# Side-chain preferences of a minibinder for a ketoacyl synthase domain

A helix-borne phenylalanine, the first of an adjacent pair, marked the site examined here on the beta-ketoacyl synthase N-terminal domain-containing protein of Kribbella sandramycini. An 81-residue minibinder covered it with a sheet and a long loop. No binder was made or assayed, so all structures and binding effects are predictions.

Target sequence: MIEVHDLIVLAEGRWPEPGDDVPPGVPGFIGSAFSPLAAAAAGRCLERTPEAAGATGIVLETAGDRDSATQVAELVAAGKRVGPLWFFQSVPNSIAGWIAARWDLRGPVVCVTDGGTDEAALLIGDGDADRVLIVQVEADQAFARIVTAGDEL

Starting binder: GVEVEPFLVLPVPEVEQKLEVYSTVPVTPEEVERIVEEVREALEGFDLLNVLIPQRHKGWITVDVLAQKDGEVRFFQVRIR

Backbone model:
């Protein structure tokens, strides 16, 4: 069976856009550009979206924050305690949760390595969210879209 | 039900390290023990290094995990209903 997803894009944002440089830092997220990129793209997208009605979820699509994870792995390899702050900032769910809290997104917070659009469609179709902010984070850029159901679900 | 989402894999020599458990939400010691056991069962063969219980949503407990197996360190998200 082929599942067809019909989503409408309400707004988009990315970092960088023309004229951009280093994204603003995010308190508590140090050692890589991953979380600042995610937050910058998300914030830009949300600023372009009028107040959302109902529950807005977030889907973070990424291979992960390799720079932060490498530092965690080095601590483990050295037999050193990782500590909650290093562990917390190295898992992708943490920046997704930060974004949700910062912009009052009250729907599900989900991280996937691929298929973020499909995951957003499932969350909306299952009634877990009315809208979903999809954030894709790469090594030196991030893209965000906020989507909702189309007329032909 | 238990869902597992694997993330990063990094080569790291296997080391002996005691599990550390953190929570950013209210949990009892009994709940922590149950959650850790469910994670161990879901990630059979992995030696758990860190567990973080960062959120609950619609009856799910989402657990972020750092674990090792066969000279690799991997991050997981484990969702427990």
């Amino acid at each position: 069976m082929i599942e067809v997803h019909d989503l409408i894009v309400l707004a988009e944002g990315r970092w960088p856009e023309p004229g951009d440089d280093v994204p603003p830092g995010v308190p508590g997220f140090i050692g890589s550009a991953f979380s600042p990129l995610a937050a910058a793209a998300a914030g830009r997208c949300l600023e372009r979206t009028p107040e959302a009605a109902g529950a807005t979820g977030i889907v973070l699509e990424t291979a992960g924050d390799r720079d932060s994870a490498t530092q965690v792995a080095e601590l483990v390899a050295a037999g050193k305690r990782v500590g909650p702050l290093w562990f917390f900032q190295s898992v992708p769910n943490s920046i997704a949760g930060w974004i949700a809290a910062r912009w009052d997104l009250r729907g599900p917070v989900v991280c996937v390595t691929d298929g973020g659009t499909d995951e957003a469609a499932l969350l909306i179709g299952d009634g877990d969210a009315d809208r979903v902010l999809i954030v894709q984070v790469e090594a030196d850029q991030a893209f965000a879209r906020i989507v909702t159901a189309g007329d032909e679900l | 039900g238990v869902e597992v989402e694997p993330f990063l894999v990094l080569p790291v020599p296997e080391v002996e390290q005691k599990l550390e458990v953190y929570s950013t939400v209210p949990v009892t010691p009994e709940e922590v023990e149950r959650i850790v056991e469910e994670v161990r069962e879901a990630l059979e063969g992995f030696d758990l290094l860190n567990v973080l219980i960062p959120q609950r949503h619609k009856g799910w407990i989402t657990v972020d995990v750092l674990a090792q197996k066969d000279g690799e360190v991997r991050f997981f998200q484990v969702r427990i209903r």

Mutations refer to the binder, and each variant was built from, and compared with, the best design so far.

## 1. Q17L and H57Y

Gln17, in the long loop, grazed the target's Lys80 and Val82, while His57, on strand 3, lay against its Pro108. The variant's predicted grip was far tighter, and both mutations were kept. Leu17 packed on the target's Val76 and Gly79, and Tyr57 added Gly107 and Asp128, hydrogen-bonding to the latter's backbone. Better nonpolar coverage at either position may have contributed.

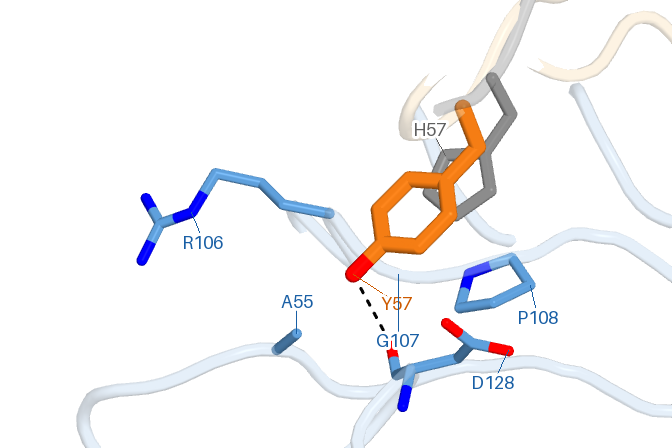
H57Y beside the target's Gly107, Pro108 and Asp128, with the old side chain gray, the new one orange and target residues blue. In every panel, a dashed line is a polar contact in that particular model; the description keeps to bonds found in a majority of the models.

## 2. L8P

Leu8, in the long loop, touched the target's Gly64, Asp65 and Arg66. The variant was predicted to bind less favorably and was dropped. Pro8 reached only the target's Ala63, and the binder's Phe7 lost Val112, suggesting that proline shifted the loop in this background.

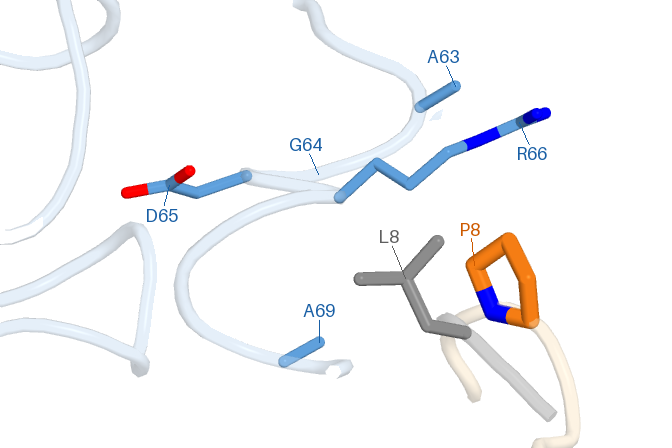
L8P with target residues Ala63 to Arg66 and Ala69.

## 3. V12W and E20N

Loop residue Val12 rested on the target's helical Ala73, Val76 and Ala77, and Glu20, on strand 2, formed a salt bridge with its Arg81. Following these mutations, predicted binding was severely impaired, and both were discarded. No reliable binding geometry emerged. An oversized indole, the lost charge pair, or both could have been responsible.

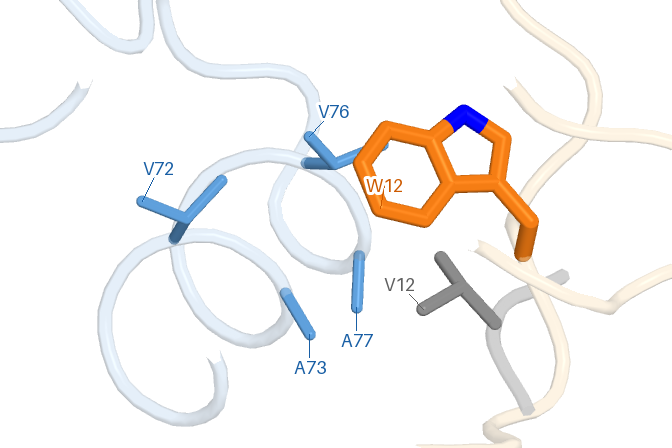
V12W laid onto the earlier design's pose, with the target's Val72, Ala73, Val76 and Ala77.

## 4. E5Q and T24K

Glu5, on strand 1, touched the target's Val112 and hydrogen-bonded to Thr113, while Thr24 brushed its Phe88. The change helped predicted binding, and both mutations were retained. Gln5 still hydrogen-bonded to Thr113, now without a charge, and Lys24 packed on Phe88, presumably through its methylene groups. Their contributions could not be separated.

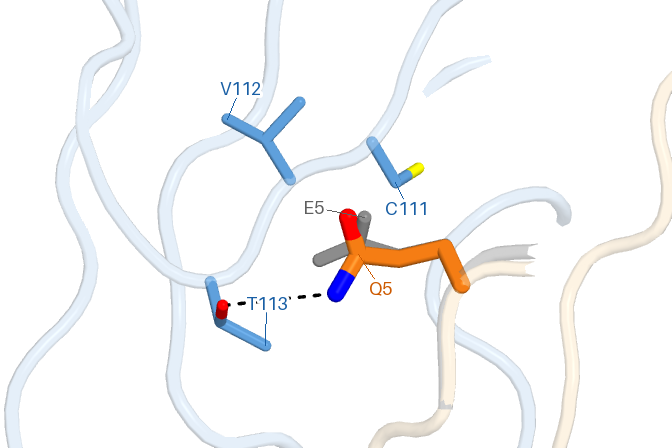
E5Q beside the target's Cys111, Val112 and Thr113.

## 5. N50H and T62D

Asn50, on strand 3, lay against the target's Phe87, and Thr62, on strand 4, just reached its Asn93. The modelled grip was looser, so neither mutation was kept. His50 added the target's Val82, while Asp62 only skimmed Asn93 and Val109. A partly buried, unpaired carboxylate was one possible cost.

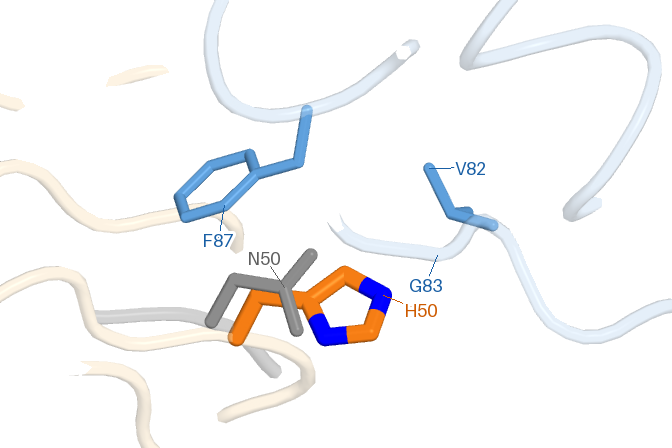
N50H with the target's Val82, Gly83 and Phe87.

## 6. L8P

Proline was tried again in the updated binder, where Leu8 contacted the target's Gly64 and Arg66. This variant was computed to bind much less favorably and was set aside. Pro8 met the target's Ala63 and Arg66, and the binder's Val12 lost Val76. The loop may have shifted, although these modest differences hardly explained so large a penalty.

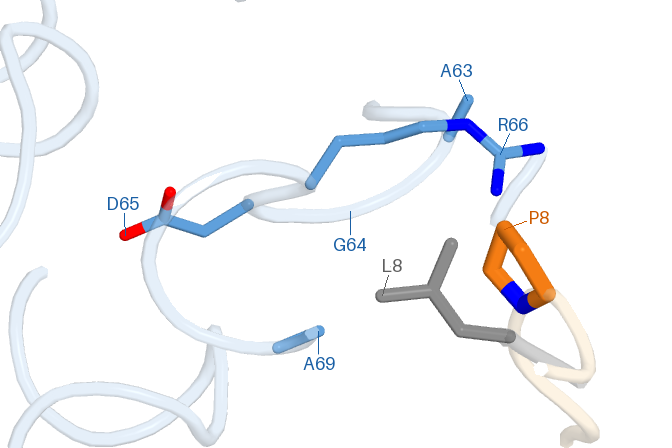
L8P alongside the target's Ala63 to Arg66 and Ala69.

## 7. E20I

Glu20 both packed against the target's Arg81 and paired with its charge. Following E20I, the complex showed impaired predicted binding, and glutamate stayed. Ile20 preserved the packing but could not form the salt bridge, suggesting that the charge itself mattered.

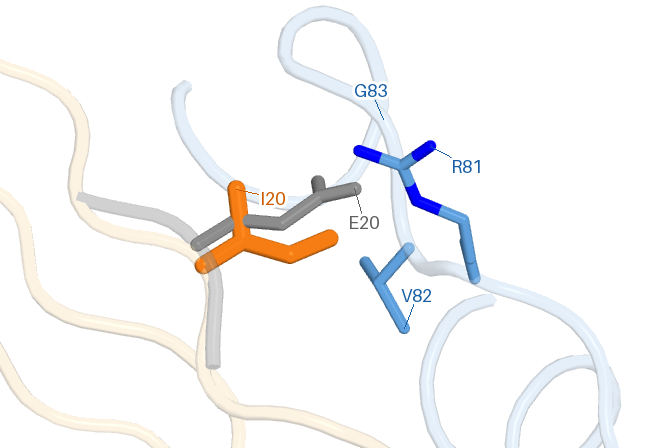
E20I beside the target's Arg81, Val82 and Gly83.

## 8. L17E

Leu17 covered the target's Val76, Gly79 and Lys80. The change hurt predicted binding badly and was rejected. Glu17 made no lasting contact, despite the nearby lysine. The patch apparently favored a hydrophobic side chain over a strongly hydrated carboxylate.

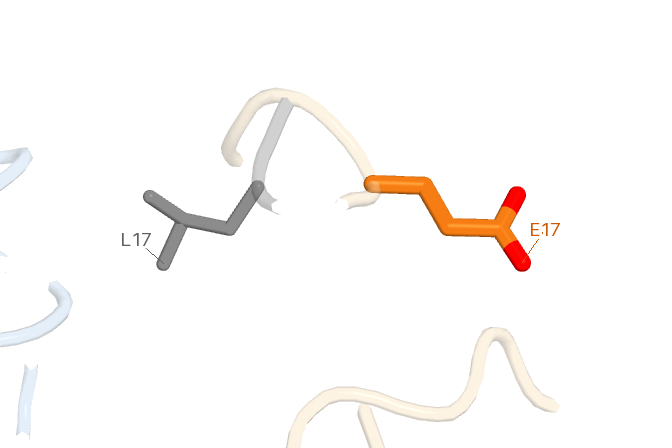
L17E, with the old binder laid onto the new pose and no target residue close enough to draw.

## 9. L66I

Leu66, on strand 4, sat against the target's Val72 and Phe87. The variant's computed grip was far looser, and leucine remained. Ile66 touched the same residues, so its contacts did not explain the loss. Branching nearer the backbone may have fitted this space poorly.

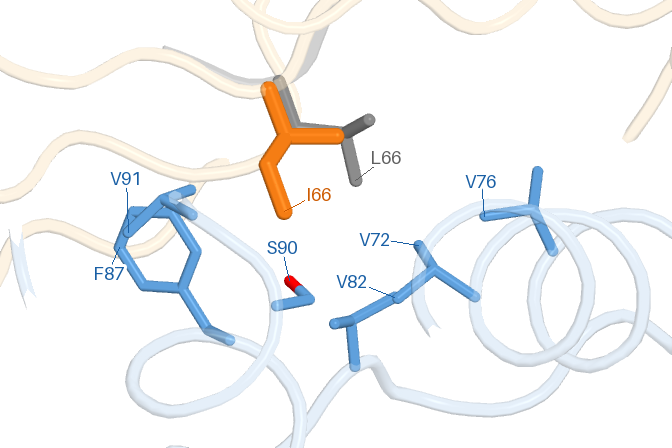
L66I among the target's Val72, Val76, Val82, Phe87, Ser90 and Val91.

## 10. Q5D and Y57K

Gln5 hydrogen-bonded to the target's Thr113, and Tyr57 lay across its Gly107, Pro108 and Asp128. In the modelled complex, the variant was predicted to bind far less favorably, and it was abandoned. The shorter Asp5 had no stable partner. Lys57 touched the target's Pro108 and Val109 and hydrogen-bonded to the Leu105 backbone, but made no salt bridge with Asp128. Lost reach at position 5 or the lost ring at 57 could have been to blame.

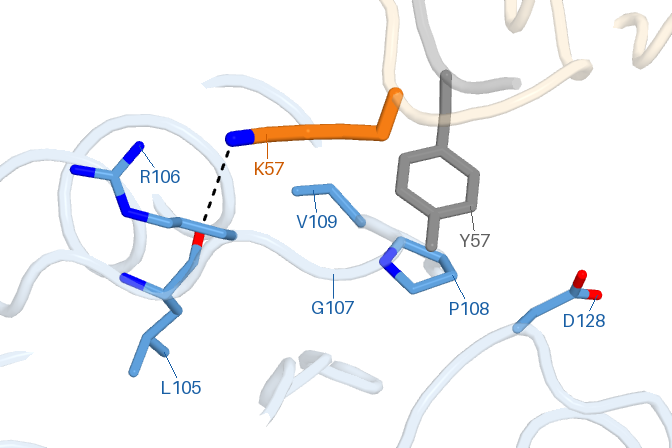
Y57K with the target's Leu105 to Val109 and Asp128.

## 11. F7E and L17M

Phe7, in the long loop, nestled among the target's Pro92, Cys111, Val112 and Thr113, while Leu17 covered its Val76, Gly79 and Lys80. Following these mutations, predicted binding deteriorated sharply, and neither was adopted. The complex could not be modelled with confidence. A charge in the largely nonpolar Phe7 site seemed the likelier cause, but methionine was not tested alone.

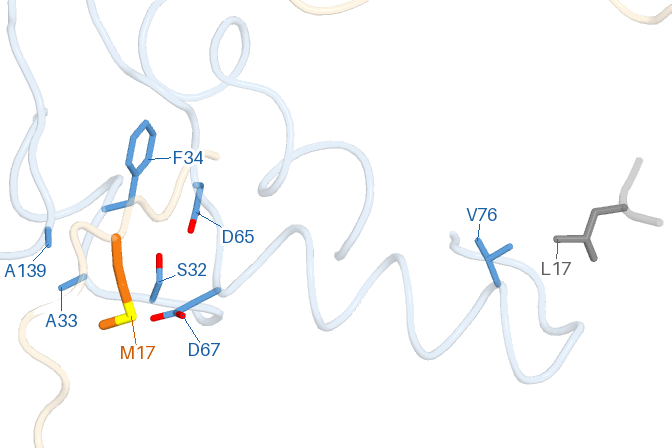
L17M laid onto the earlier design's pose, with target residues including Phe34, Asp65, Asp67 and Val76.

## 12. F7L and Y22W

Phe7 occupied the same site, and Tyr22, on strand 2, packed on the target's Pro84, Phe87 and Phe88. The change hurt predicted binding and was not kept. Leu7 retained only Pro92, whereas Trp22 held the tyrosine's partners and added Gly83. Leucine may have underfilled its site, though a cost from tryptophan could not be excluded.

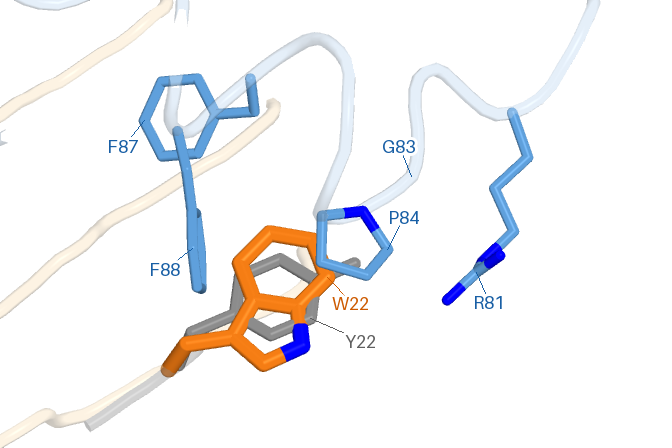
Y22W with the target's Arg81, Gly83, Pro84, Phe87 and Phe88.

## 13. P54S

Pro54, on strand 3, made only glancing contact with the target's Asn93. The variant's predicted grip was tighter, and it became the best design so far. Ser54 hydrogen-bonded to Asn93, and the binder's Gln55 gained a hydrogen bond to the target's Val109 backbone. Serine probably both supplied a polar partner and relaxed the strand, although its bond did not appear in every later model.

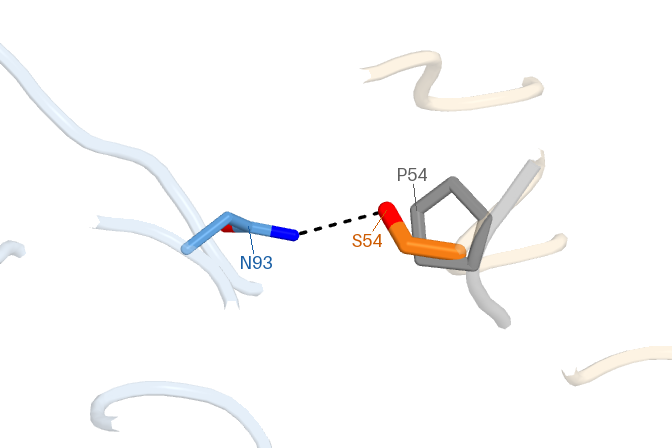
P54S beside the target's Asn93.

## 14. F7N and E20R

Phe7 lay between the target's Pro92 and its Cys111 to Thr113 segment, and Glu20 paired with its Arg81. The variant was predicted to bind much less favorably and was discarded. Asn7 only brushed Thr113, and Arg20 brought a positive charge next to Arg81. Lost packing and repulsion plausibly both contributed.

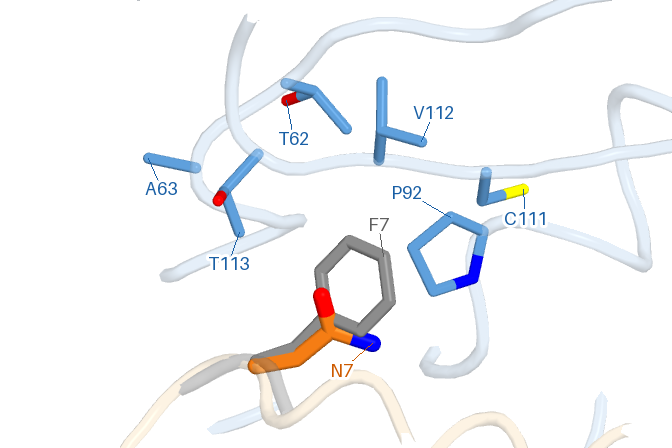
F7N with the target's Thr62, Ala63, Pro92 and Cys111 to Thr113.

## 15. Q5T and N50E

Gln5 now rested on the target's Val112, and Asn50 on its Phe87. Following these mutations, predicted binding was essentially unchanged, and they were not carried forward. Thr5 made only faint contacts, while Glu50 added the target's Val82 and a salt bridge with Arg81. A gain may have offset a loss, or neither mattered much.

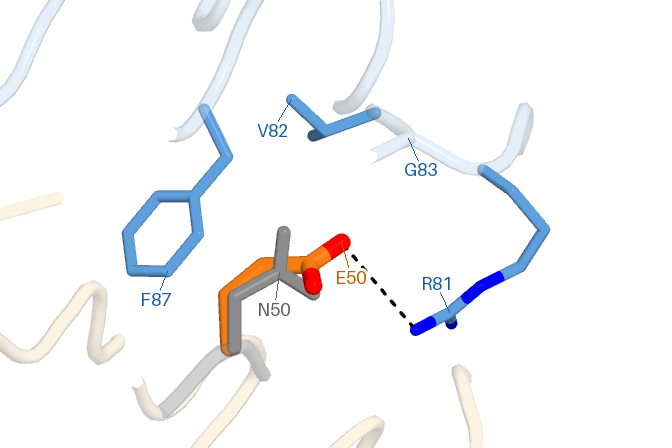
N50E with the target's Arg81, Val82, Gly83 and Phe87.

## 16. L8P and E14D

Leu8 spanned the target's Ala63 to Arg66, whereas Glu14, further along the loop, had no consistent partner. The change helped predicted binding, and both mutations were kept. Pro8 touched only Ala63 and Asp14 remained unengaged, so their contacts offered no explanation. Since proline alone had twice been unfavorable, its effect may have depended on the binder's Asp14 or Ser54.

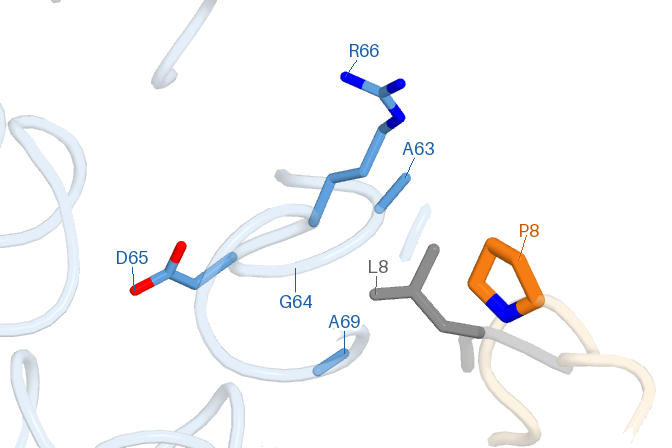
L8P near the target's Ala63 to Arg66 and Ala69.

## 17. R79M

Arg79, on strand 5, packed on the target's Val110. The variant's modelled grip was far looser, and arginine was retained. Met79 still touched Val110, so packing did not account for the loss. Arg79 had paired with the target's Glu119 in an earlier model, hinting that its positive charge mattered.

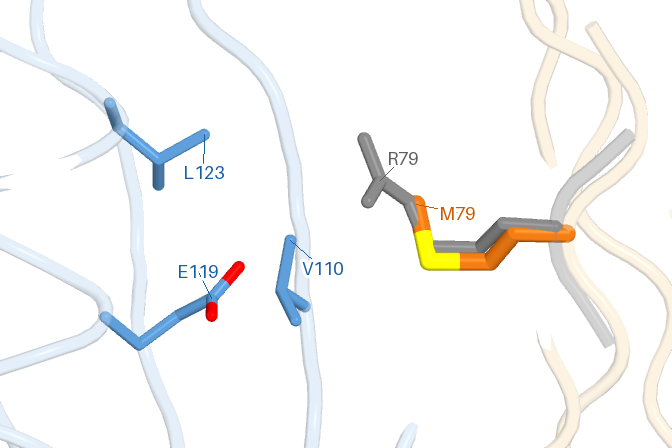
R79M with the target's Val110, Glu119 and Leu123.

## 18. Y57F and D64M

Tyr57 covered the target's Gly107 and Pro108 and hydrogen-bonded to the Asp128 backbone, while Asp64, on strand 4, touched its Val91. The variant was computed to bind about as favorably as the best design so far, which stayed in place. Phe57 kept the packing without the hydrogen bond, and Met64 added the target's Asn93. The ring seemed more important than the hydroxyl, unless methionine masked a loss.

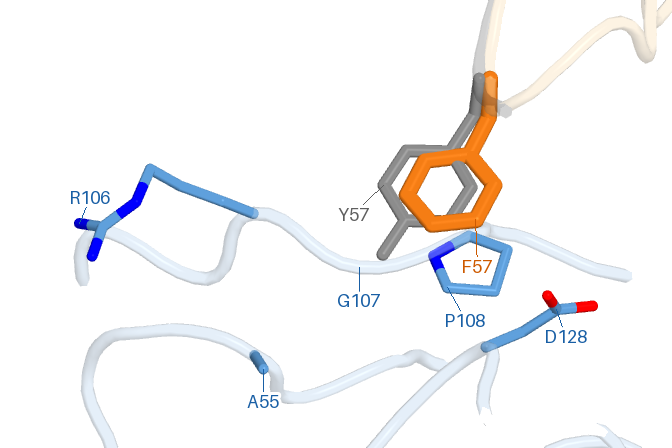
Y57F with the target's Ala55, Arg106 to Pro108 and Asp128.

## What the predictions favored

Variant 16 was the best overall, carrying E5Q, L8P, E14D, Q17L, T24K, P54S and H57Y. Its interface was modelled with confidence, and its predicted binding far surpassed that of the starting design.

Final binder: GVEVQPFPVLPVPDVELKLEVYSKVPVTPEEVERIVEEVREALEGFDLLNVLISQRYKGWITVDVLAQKDGEVRFFQVRIR

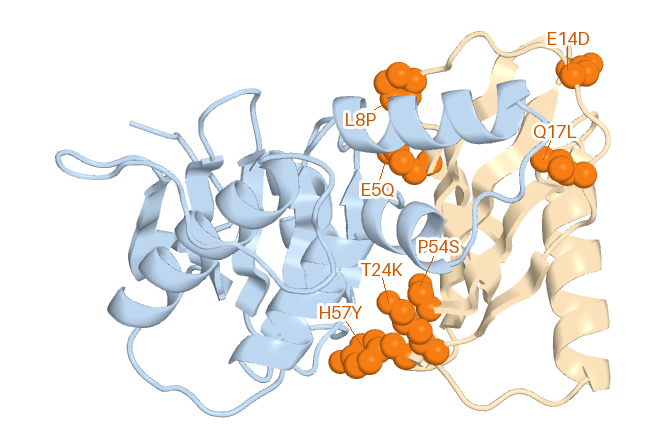
The final complex, with the target pale blue, the binder pale orange and side chains that differ from the start as orange spheres.

The predictions favored close nonpolar packing at the center, where the binder's Tyr22, Leu52, Leu66 and Phe75 surrounded the target's Phe87. Leucine suited position 66 better than isoleucine. They also favored a hydrophobic residue at binder position 17 against the target's Val76 and, judging from paired mutations, aromatic rings at 7 and 57 against its Pro92 and Pro108.

Around this core, the favored designs had glutamate at binder position 20 facing the target's Arg81, arginine at 79, serine at 54 near the target's Asn93, and glutamine at 5 reaching its Thr113. The predictions argued against a carboxylate at 17 and against removing the charge at 20 or 79. Less certainly, they disfavored polar residues at 7, tryptophan at 12, aspartate at 5 and lysine at 57. Proline at 8 was favored only together with Asp14 and Ser54, and was no general rule for this target.